Q: An arginine on a helix of the target, a TrpR-like protein from Oscillospiraceae, marks the site where an 89-residue minibinder sits.

The target sequence is: MNKKDFKNRNDDLFNAVLKLETAEEAKAFFEDLCTWTELEAISQRYQIAVSLSRGLNYNEILEQIGTSSATISRVNRSLKNGAGGYEIVLSRLADK

The starting binder is: SKEEIRRRLRRLAELAIEEGDDDAYDELIGVAVDVLIEAGKNGDLAEYMRRLQELARAFHEADAAGDPEERARYIRKIEDLALEALDAQ

Folding the sequences together gives this model.
Amino acid sequence: MNKKDFKNRNDDLFNAVLKLETAEEAKAFFEDLCTWTELEAISQRYQIAVSLSRGLNYNEILEQIGTSSATISRVNRSLKNGAGGYEIVLSRLADK
Amino acid sequence: SKEEIRRRLRRLAELAIEEGDDDAYDELIGVAVDVLIEAGKNGDLAEYMRRLQELARAFHEADAAGDPEERARYIRKIEDLALEALDAQ
Repeated sequence: MNKKDFKNRNDDLFNAVLKLETAEEAKAFFEDLCTWTELEAISQRYQIAVSLSRGLNYNEILEQIGTSSATISRVNRSLKNGAGGYEIVLSRLADK
Repeated sequence: SKEEIRRRLRRLAELAIEEGDDDAYDELIGVAVDVLIEAGKNGDLAEYMRRLQELARAFHEADAAGDPEERARYIRKIEDLALEALDAQ
């Protein structure tokens, strides 16, 4: 399987995500899609991104979330200089 | 030991700079945080965290700008901060 085929399958997934209309639907879809460990990991990374956007430092995040400093650094790189996905979601949630 | 930590900080900084290794950068931050927390037990933790966050922000700005000299400069400053804290123990 080449990178082009992999990217095409990713686009299909993202289009499927756009069909979710409620939190209940999103939970059901992601619980079917992910193992427990996969879902826990992505939920944790999102929680880290939220904490960073609120201005918490590395030590404060370590105290609240059972994660590693390297993981926090990786999420921070994505938040500051990634694809912009965290910012899109976080700004829309702040709009209420 | 302190000498092992110094060698690890230097190696991670070198990998992050010479290879552009983002995983090495993340590990450098990890080691730095651990050293700063230990040193911060003497009452300087908030200031250590402020200094680290400031350097990390500058790193992200340099990295986004595609400026390898500034990117490397801030990686070295992160290493130096960790070494300063290590020597304070």

What kind of evidence is there?

A: Every structure and outcome here is computed, a model's prediction of binding rather than a measurement.

Q: The first design changes the binder's Asp26 to Glu, Asp34 to Gln and Gln53 to Val. On the target, Asp26 salt-bridges Arg77, hydrogen-bonds to Ser73 and touches Ala70 and Arg74; Asp34 grazes Ser69; Gln53 lies against Asn57 and Tyr58. What happens?

A: Predicted affinity falls sharply, and the model cannot place the binder reliably. Longer side chains at 26 and 34, or the shorter, nonpolar one at 53, could be responsible.

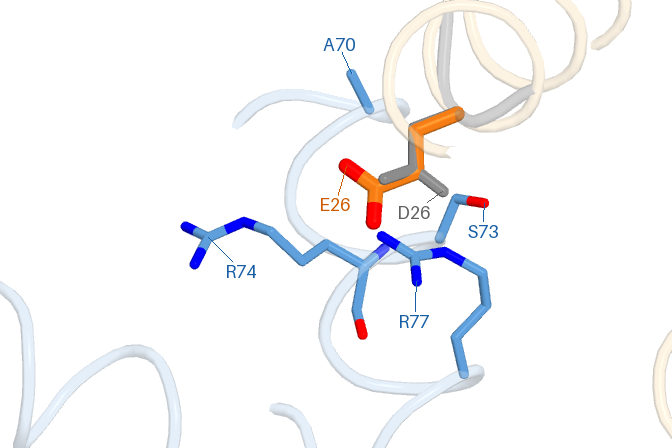
Asp26 to Glu near the target's Ser73, Arg74 and Arg77, with the old side chain gray, the new one orange and target residues blue. Dashes in these pictures mark polar contacts in a single prediction; the text counts only contacts that most of the models share.

Q: Back on the starting binder, what about Asp22 to Trp with Ile29 to Asp? Asp22 pairs with the target's Arg77, and Ile29 rests on its Tyr58 and Ser73.

A: This is expected to be a much weaker binder, with no dependable pose. Burying a charge beside the tyrosine ring is a plausible cost, though the tryptophan may contribute.

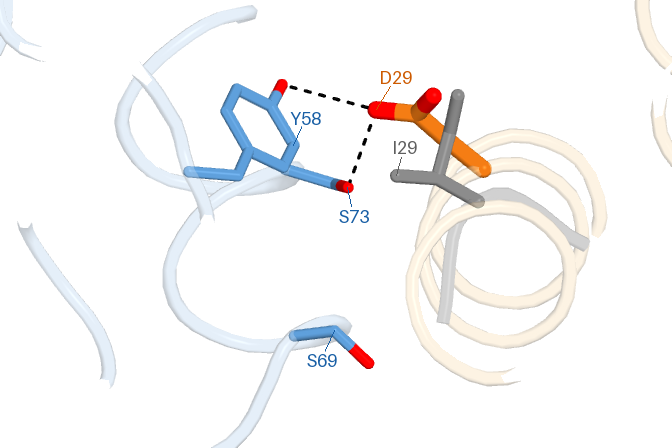
Ile29 to Asp beside the target's Tyr58, Ser69 and Ser73.

Q: And Ile37 to Arg with Ala56 to Trp? Ile37 contacts the target's Asn59, while Ala56 just reaches its Tyr58.

A: By the model, it is far less likely to bind, and its placement is uncertain. Either large side chain might crowd the interface.

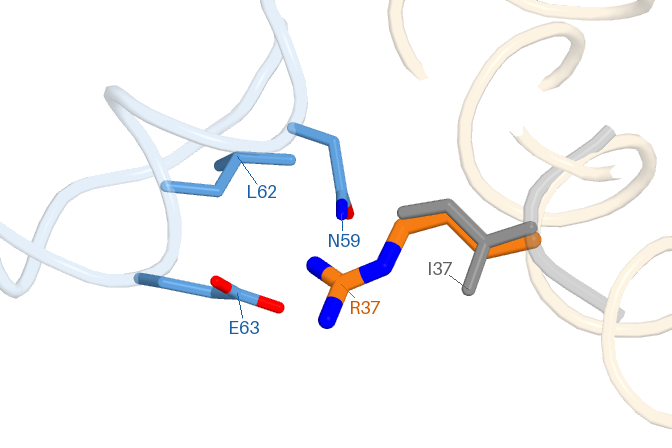
Ile37 to Arg near the target's Asn59, Leu62 and Glu63.

Q: Suppose Asp22, salt-bridged to the target's Arg77, goes to Phe, and Ala56, at the edge of its Tyr58, goes to Ile?

A: Predicted affinity rises, making this the best design so far. Phe22 gives up the salt bridge but lies against Arg77, and Ile56 makes fuller contact with Tyr58. Aromatic rings often suit arginine's flat, charged end, and isoleucine probably fills space that alanine leaves empty. Either change could supply the gain.

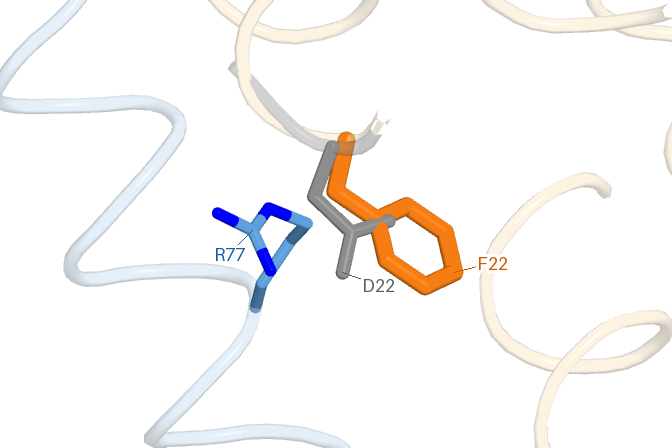
Asp22 to Phe beside the target's Arg77.

Q: With those carried forward, what does Met49 to Gln do? Met49, on the binder's third helix, leans on the target's Asn57 and Asn59.

A: Predicted binding is greatly reduced. Gln49 touches the same asparagines, so the contacts don't explain it. Methionine's nonpolar surface may matter even among polar neighbours.

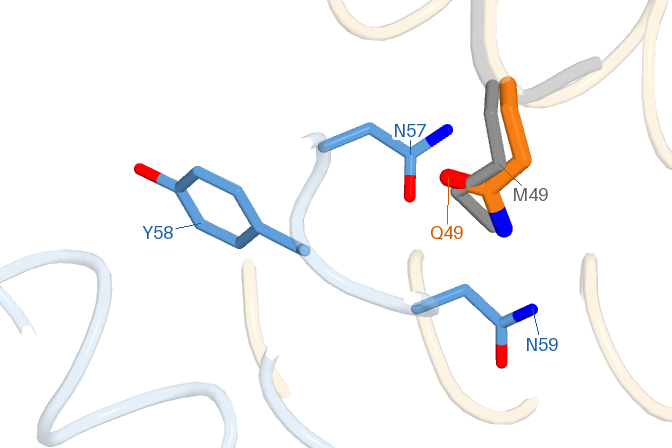
Met49 to Gln beside the target's Asn57, Tyr58 and Asn59.

Q: Next come Phe22 to Arg, Gly30 to Leu and Ile37 to Gly. On the target, Phe22 covers Arg77, Gly30 skims Ser69 and Ala70, and Ile37 meets Asn59.

A: The model finds binding far less likely and settles on no trustworthy arrangement. Arg22 could repel the target's Arg77, Leu30 may lack room, and Gly37 removes a side chain and may loosen the helix.

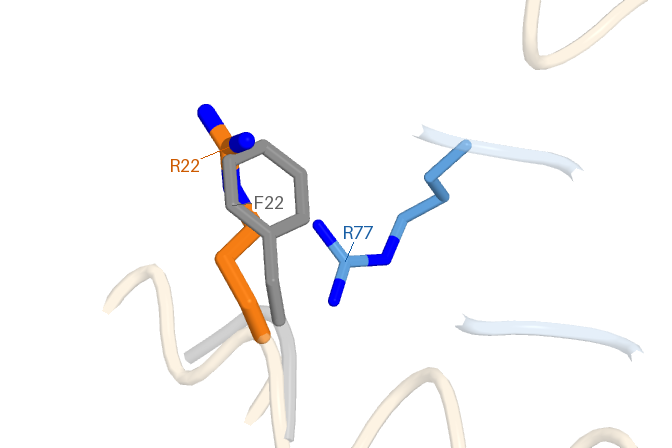
Phe22 to Arg next to the target's Arg77.

Q: How about Ile29 to Val, Leu52 to Met and Asp63 to Glu? Ile29 sits against the target's Tyr58 and Ser73, Leu52 has no consistent target contact, and Asp63 hydrogen-bonds to the target's Asn81.

A: Predicted binding is improved, and this becomes the best design so far. Val29 keeps the same partners, Met52 has no regular contact either, and Glu63 only brushes Asn81. Elsewhere, the binder's Asp34 gains a hydrogen bond to Ser69, its His60 forms one through the backbone with Asn81, and its Asp26 shifts from Ala70 toward Arg77. The helices may seat better, but no single change can be credited.

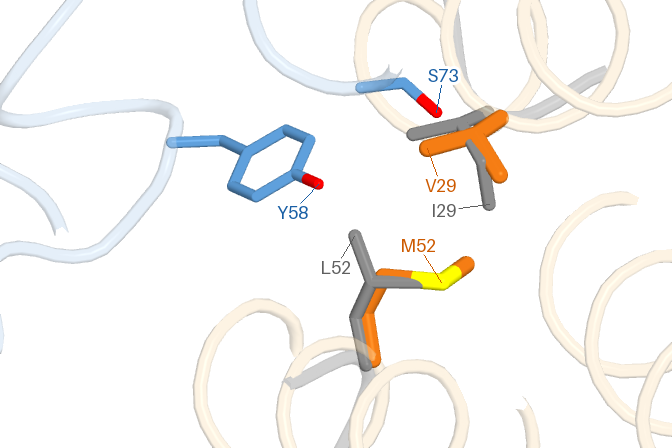
Ile29 to Val and Leu52 to Met, with the target's Tyr58 and Ser73.

Q: Building on that, what about Gly30 to Asn alone? This glycine, on the binder's second helix, lightly touches the target's Ser69 and Ala70.

A: Predicted affinity drops steeply, leaving the pose unresolved. Together with the leucine variant, this suggests the two chains pass too closely here for a sizeable side chain.

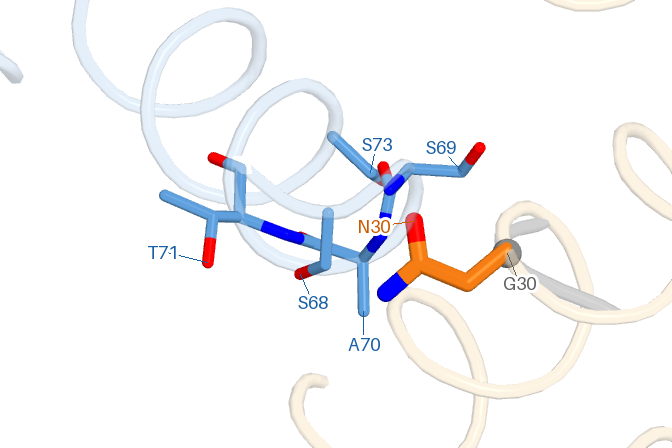
Gly30 to Asn near the target's Ser69, Ala70 and Ser73.

Q: And Asp26 to Asn? Asp26 hydrogen-bonds to the target's Ser73, lies against Arg74 and salt-bridges Arg77.

A: A much weaker binder is expected, with no convincing placement. Asparagine has nearly the same shape but is neutral, so the negative charge beside the arginines probably matters.

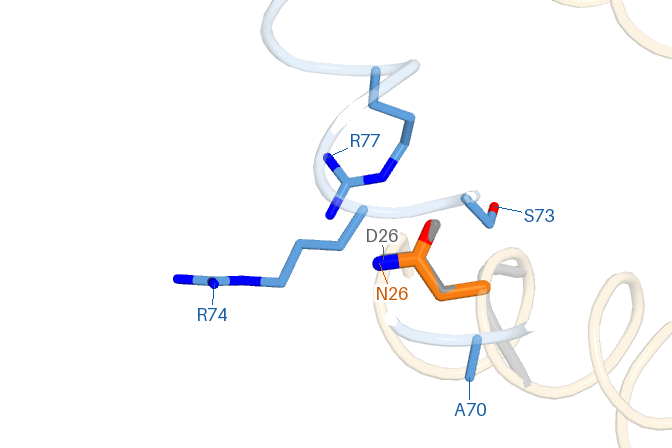
Asp26 to Asn among the target's Ala70, Ser73, Arg74 and Arg77.

Q: What of Gln53 to Leu, where the glutamine rests on the target's Asn57 and Tyr58?

A: Predicted binding is heavily reduced, and no reliable complex emerges. Glutamine's reach and polar tip may suit the junction of the target's loop and helix better than a branched hydrocarbon does.

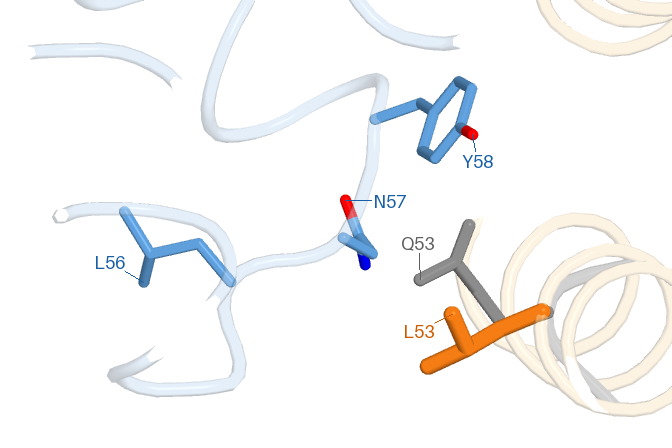
Gln53 to Leu beside the target's Leu56, Asn57 and Tyr58.

Q: Now His60 to Trp. His60 touches the target's Asn76, Arg77 and Lys80, and has that backbone hydrogen bond with Asn81.

A: This is expected to be a stronger binder, and it is now the best design so far. Trp60 lies against Arg77, Lys80 and Asn81, without the Asn76 contact or the hydrogen bond. Its broad ring probably offers more surface to the long, positive side chains. Arg77 also gains a salt bridge with the binder's Asp23 and loses close packing with Tyr25 and Asp26, though the Asp26 salt bridge remains.

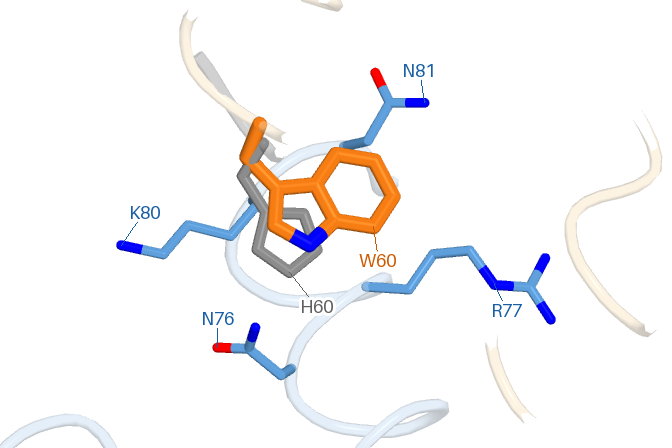
His60 to Trp near the target's Asn76, Arg77, Lys80 and Asn81.

Q: Keeping Trp60, what follows from Asp26 to Asn, Glu27 to Arg and Gln53 to Leu? On the target, Asp26 bonds with Ser73 and Arg77, Glu27 salt-bridges Arg74, and Gln53 meets Asn57 and Tyr58.

A: Binding becomes far less likely by the model, which offers no firm pose. Asn26 and Leu53 each cost heavily alone, and Arg27 may add repulsion from the target's Arg74.

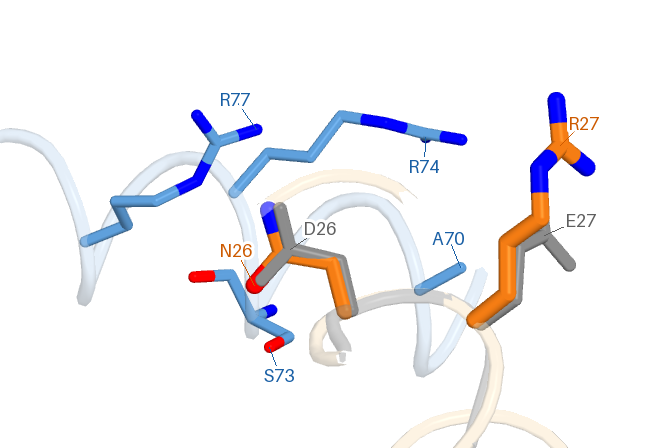
Asp26 to Asn and Glu27 to Arg near the target's Ser73, Arg74 and Arg77.

Q: What about Asp26 to Tyr with Val33 to Phe? Asp26 engages the target's Ser73, Arg74 and Arg77, and Val33 nestles against its Tyr58 and Ser69.

A: There is a large fall in predicted affinity, and the docking is uncertain. The charge at 26 is gone, and either ring may be too bulky.

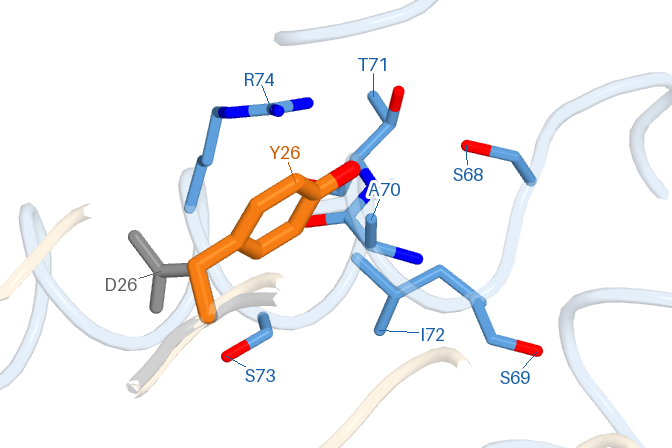
Asp26 to Tyr near the target's Ala70, Ser73 and Arg74.

Q: And Tyr25 to Ile with Gln53 to Ala? Tyr25 now only grazes the target's Ser73, while Gln53 contacts its Asn57 and Tyr58.

A: Expect a much weaker binder, again without a credible pose. Alanine is probably too short to replace glutamine's contacts, though losing Tyr25 could also matter.

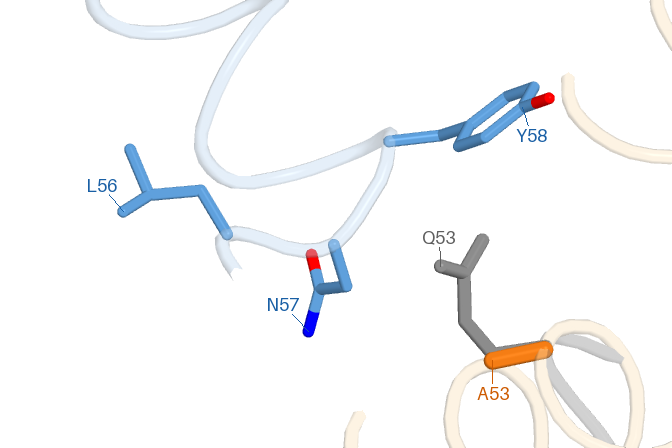
Gln53 to Ala beside the target's Leu56, Asn57 and Tyr58.

Q: Take Phe22 to Tyr with Met49 to Glu. Phe22 lies on the target's Arg77, and Met49 on its Asn57 and Asn59.

A: Predicted binding is reduced. Both new residues keep those partners, but the binder's Gln53 loses the target's Tyr58. A polar residue at 49 may again be the problem, although this loss is smaller than with glutamine and Tyr22's role is unknown.

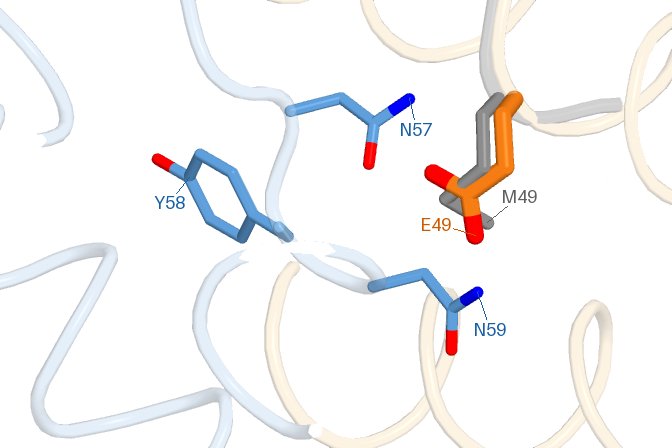
Met49 to Glu beside the target's Asn57, Tyr58 and Asn59.

Q: How does Glu27 to Asp with Gln53 to Val fare? Glu27 pairs with the target's Arg74, and Gln53 sits on its Asn57 and Tyr58.

A: Predicted affinity falls a long way. Asp27 preserves the salt bridge, whereas Val53 loses Tyr58 and hardly reaches Asn57. That makes position 53 the likelier cause.

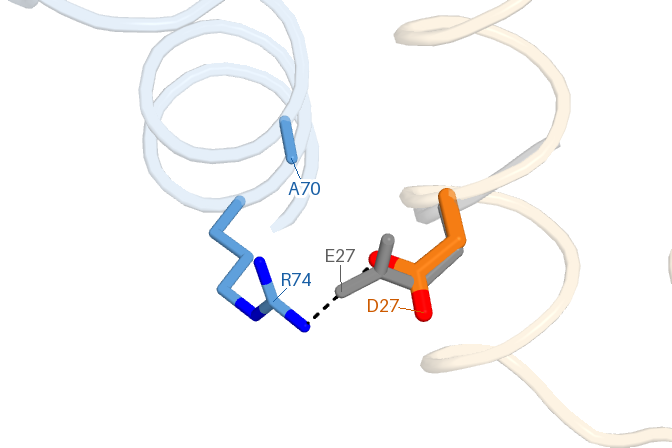
Glu27 to Asp near the target's Ala70 and Arg74.

Q: Consider Asp26 to Glu, Asp34 to Asn and Leu45 to Val. On the target, Asp26 bonds with Ser73 and Arg77, Asp34 hydrogen-bonds to Ser69, and Leu45 brushes Asn59.

A: The model rates it much less likely to bind. Yet Glu26 salt-bridges both Arg74 and Arg77, Asn34 keeps its bond, Val45 meets Asn59 more fully, and the binder's Gly30 gains a backbone hydrogen bond to Ser69. Position 26 does lose its hydrogen bond to Ser73, which may count, but the contacts hardly explain so large a drop.

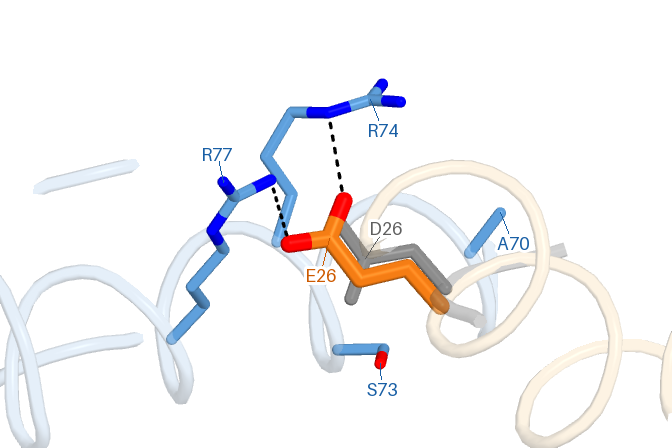
Asp26 to Glu among the target's Ala70, Ser73, Arg74 and Arg77.

Q: What about Glu27 to Arg, Ile56 to Met and Trp60 to Phe? On the target, Glu27 salt-bridges Arg74, Ile56 touches Tyr58, and Trp60 spans Arg77, Lys80 and Asn81.

A: Predicted binding is severely reduced, with no secure placement. Charge reversal, a more flexible side chain and a smaller ring could each contribute.

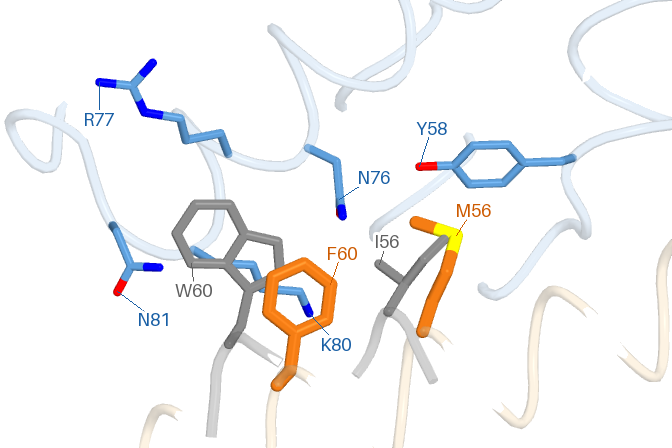
Trp60 to Phe and Ile56 to Met, with the target's Tyr58, Arg77, Lys80 and Asn81.

Q: And Asp26 to Thr, at the position that hydrogen-bonds to the target's Ser73, touches Arg74 and salt-bridges Arg77?

A: Predicted affinity falls. Thr26 still touches Ser73 and Arg74, with a backbone hydrogen bond to Ser73, and the binder's Gly30 gains one to Ser69. The Arg77 salt bridge disappears, again suggesting that the charge matters.

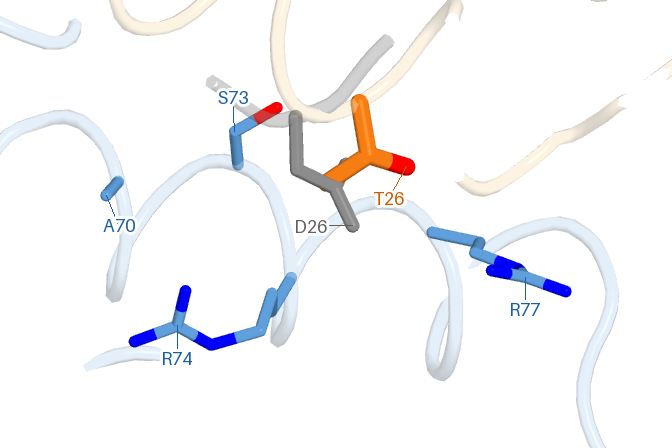
Asp26 to Thr among the target's Ala70, Ser73, Arg74 and Arg77.

Q: Which design is best overall?

A: The one that introduces Trp60, carrying Phe22, Val29, Met52, Ile56 and Glu63 with it. It is expected to be a far stronger binder than the start, and its interface is modelled with confidence.

Its sequence is: SKEEIRRRLRRLAELAIEEGDFDAYDELVGVAVDVLIEAGKNGDLAEYMRRMQELIRAFWEAEAAGDPEERARYIRKIEDLALEALDAQ

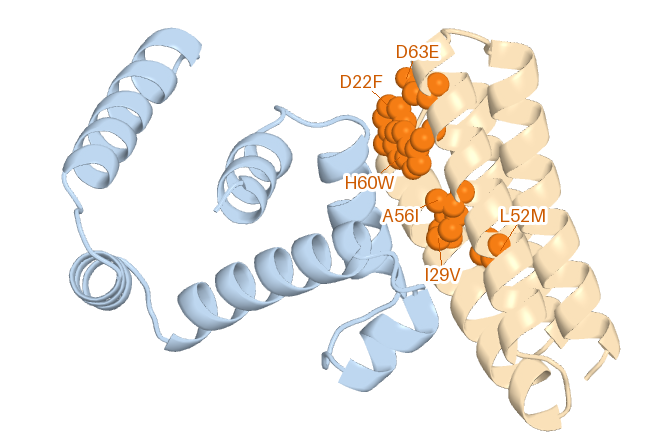
The final complex, with the target pale blue, the binder pale orange and side chains that differ from the start as orange spheres.

Q: What does this target want from a binder?

A: The predictions favor acids and aromatic rings around the target's positive patch: Asp23 and Asp26 paired with Arg77, Glu27 with Arg74, Phe22 against Arg77, and Trp60 across Arg77, Lys80 and Asn81. Asp26, which also bonds to Ser73, and Trp60 have the clearest support.

Around the target's Tyr58, they favor modest nonpolar side chains, the binder's Val29, Val33 and Ile56. Ile37, Met49 and Gln53 cover the neighbouring asparagines, and Asp34 hydrogen-bonds to Ser69.

They argue against adding bulk at the binder's Gly30, replacing Asp26, making position 49 polar or making position 53 nonpolar. Positive charges facing the target's arginines and large rings near Tyr58 also look unfavorable, though those appear only alongside other changes.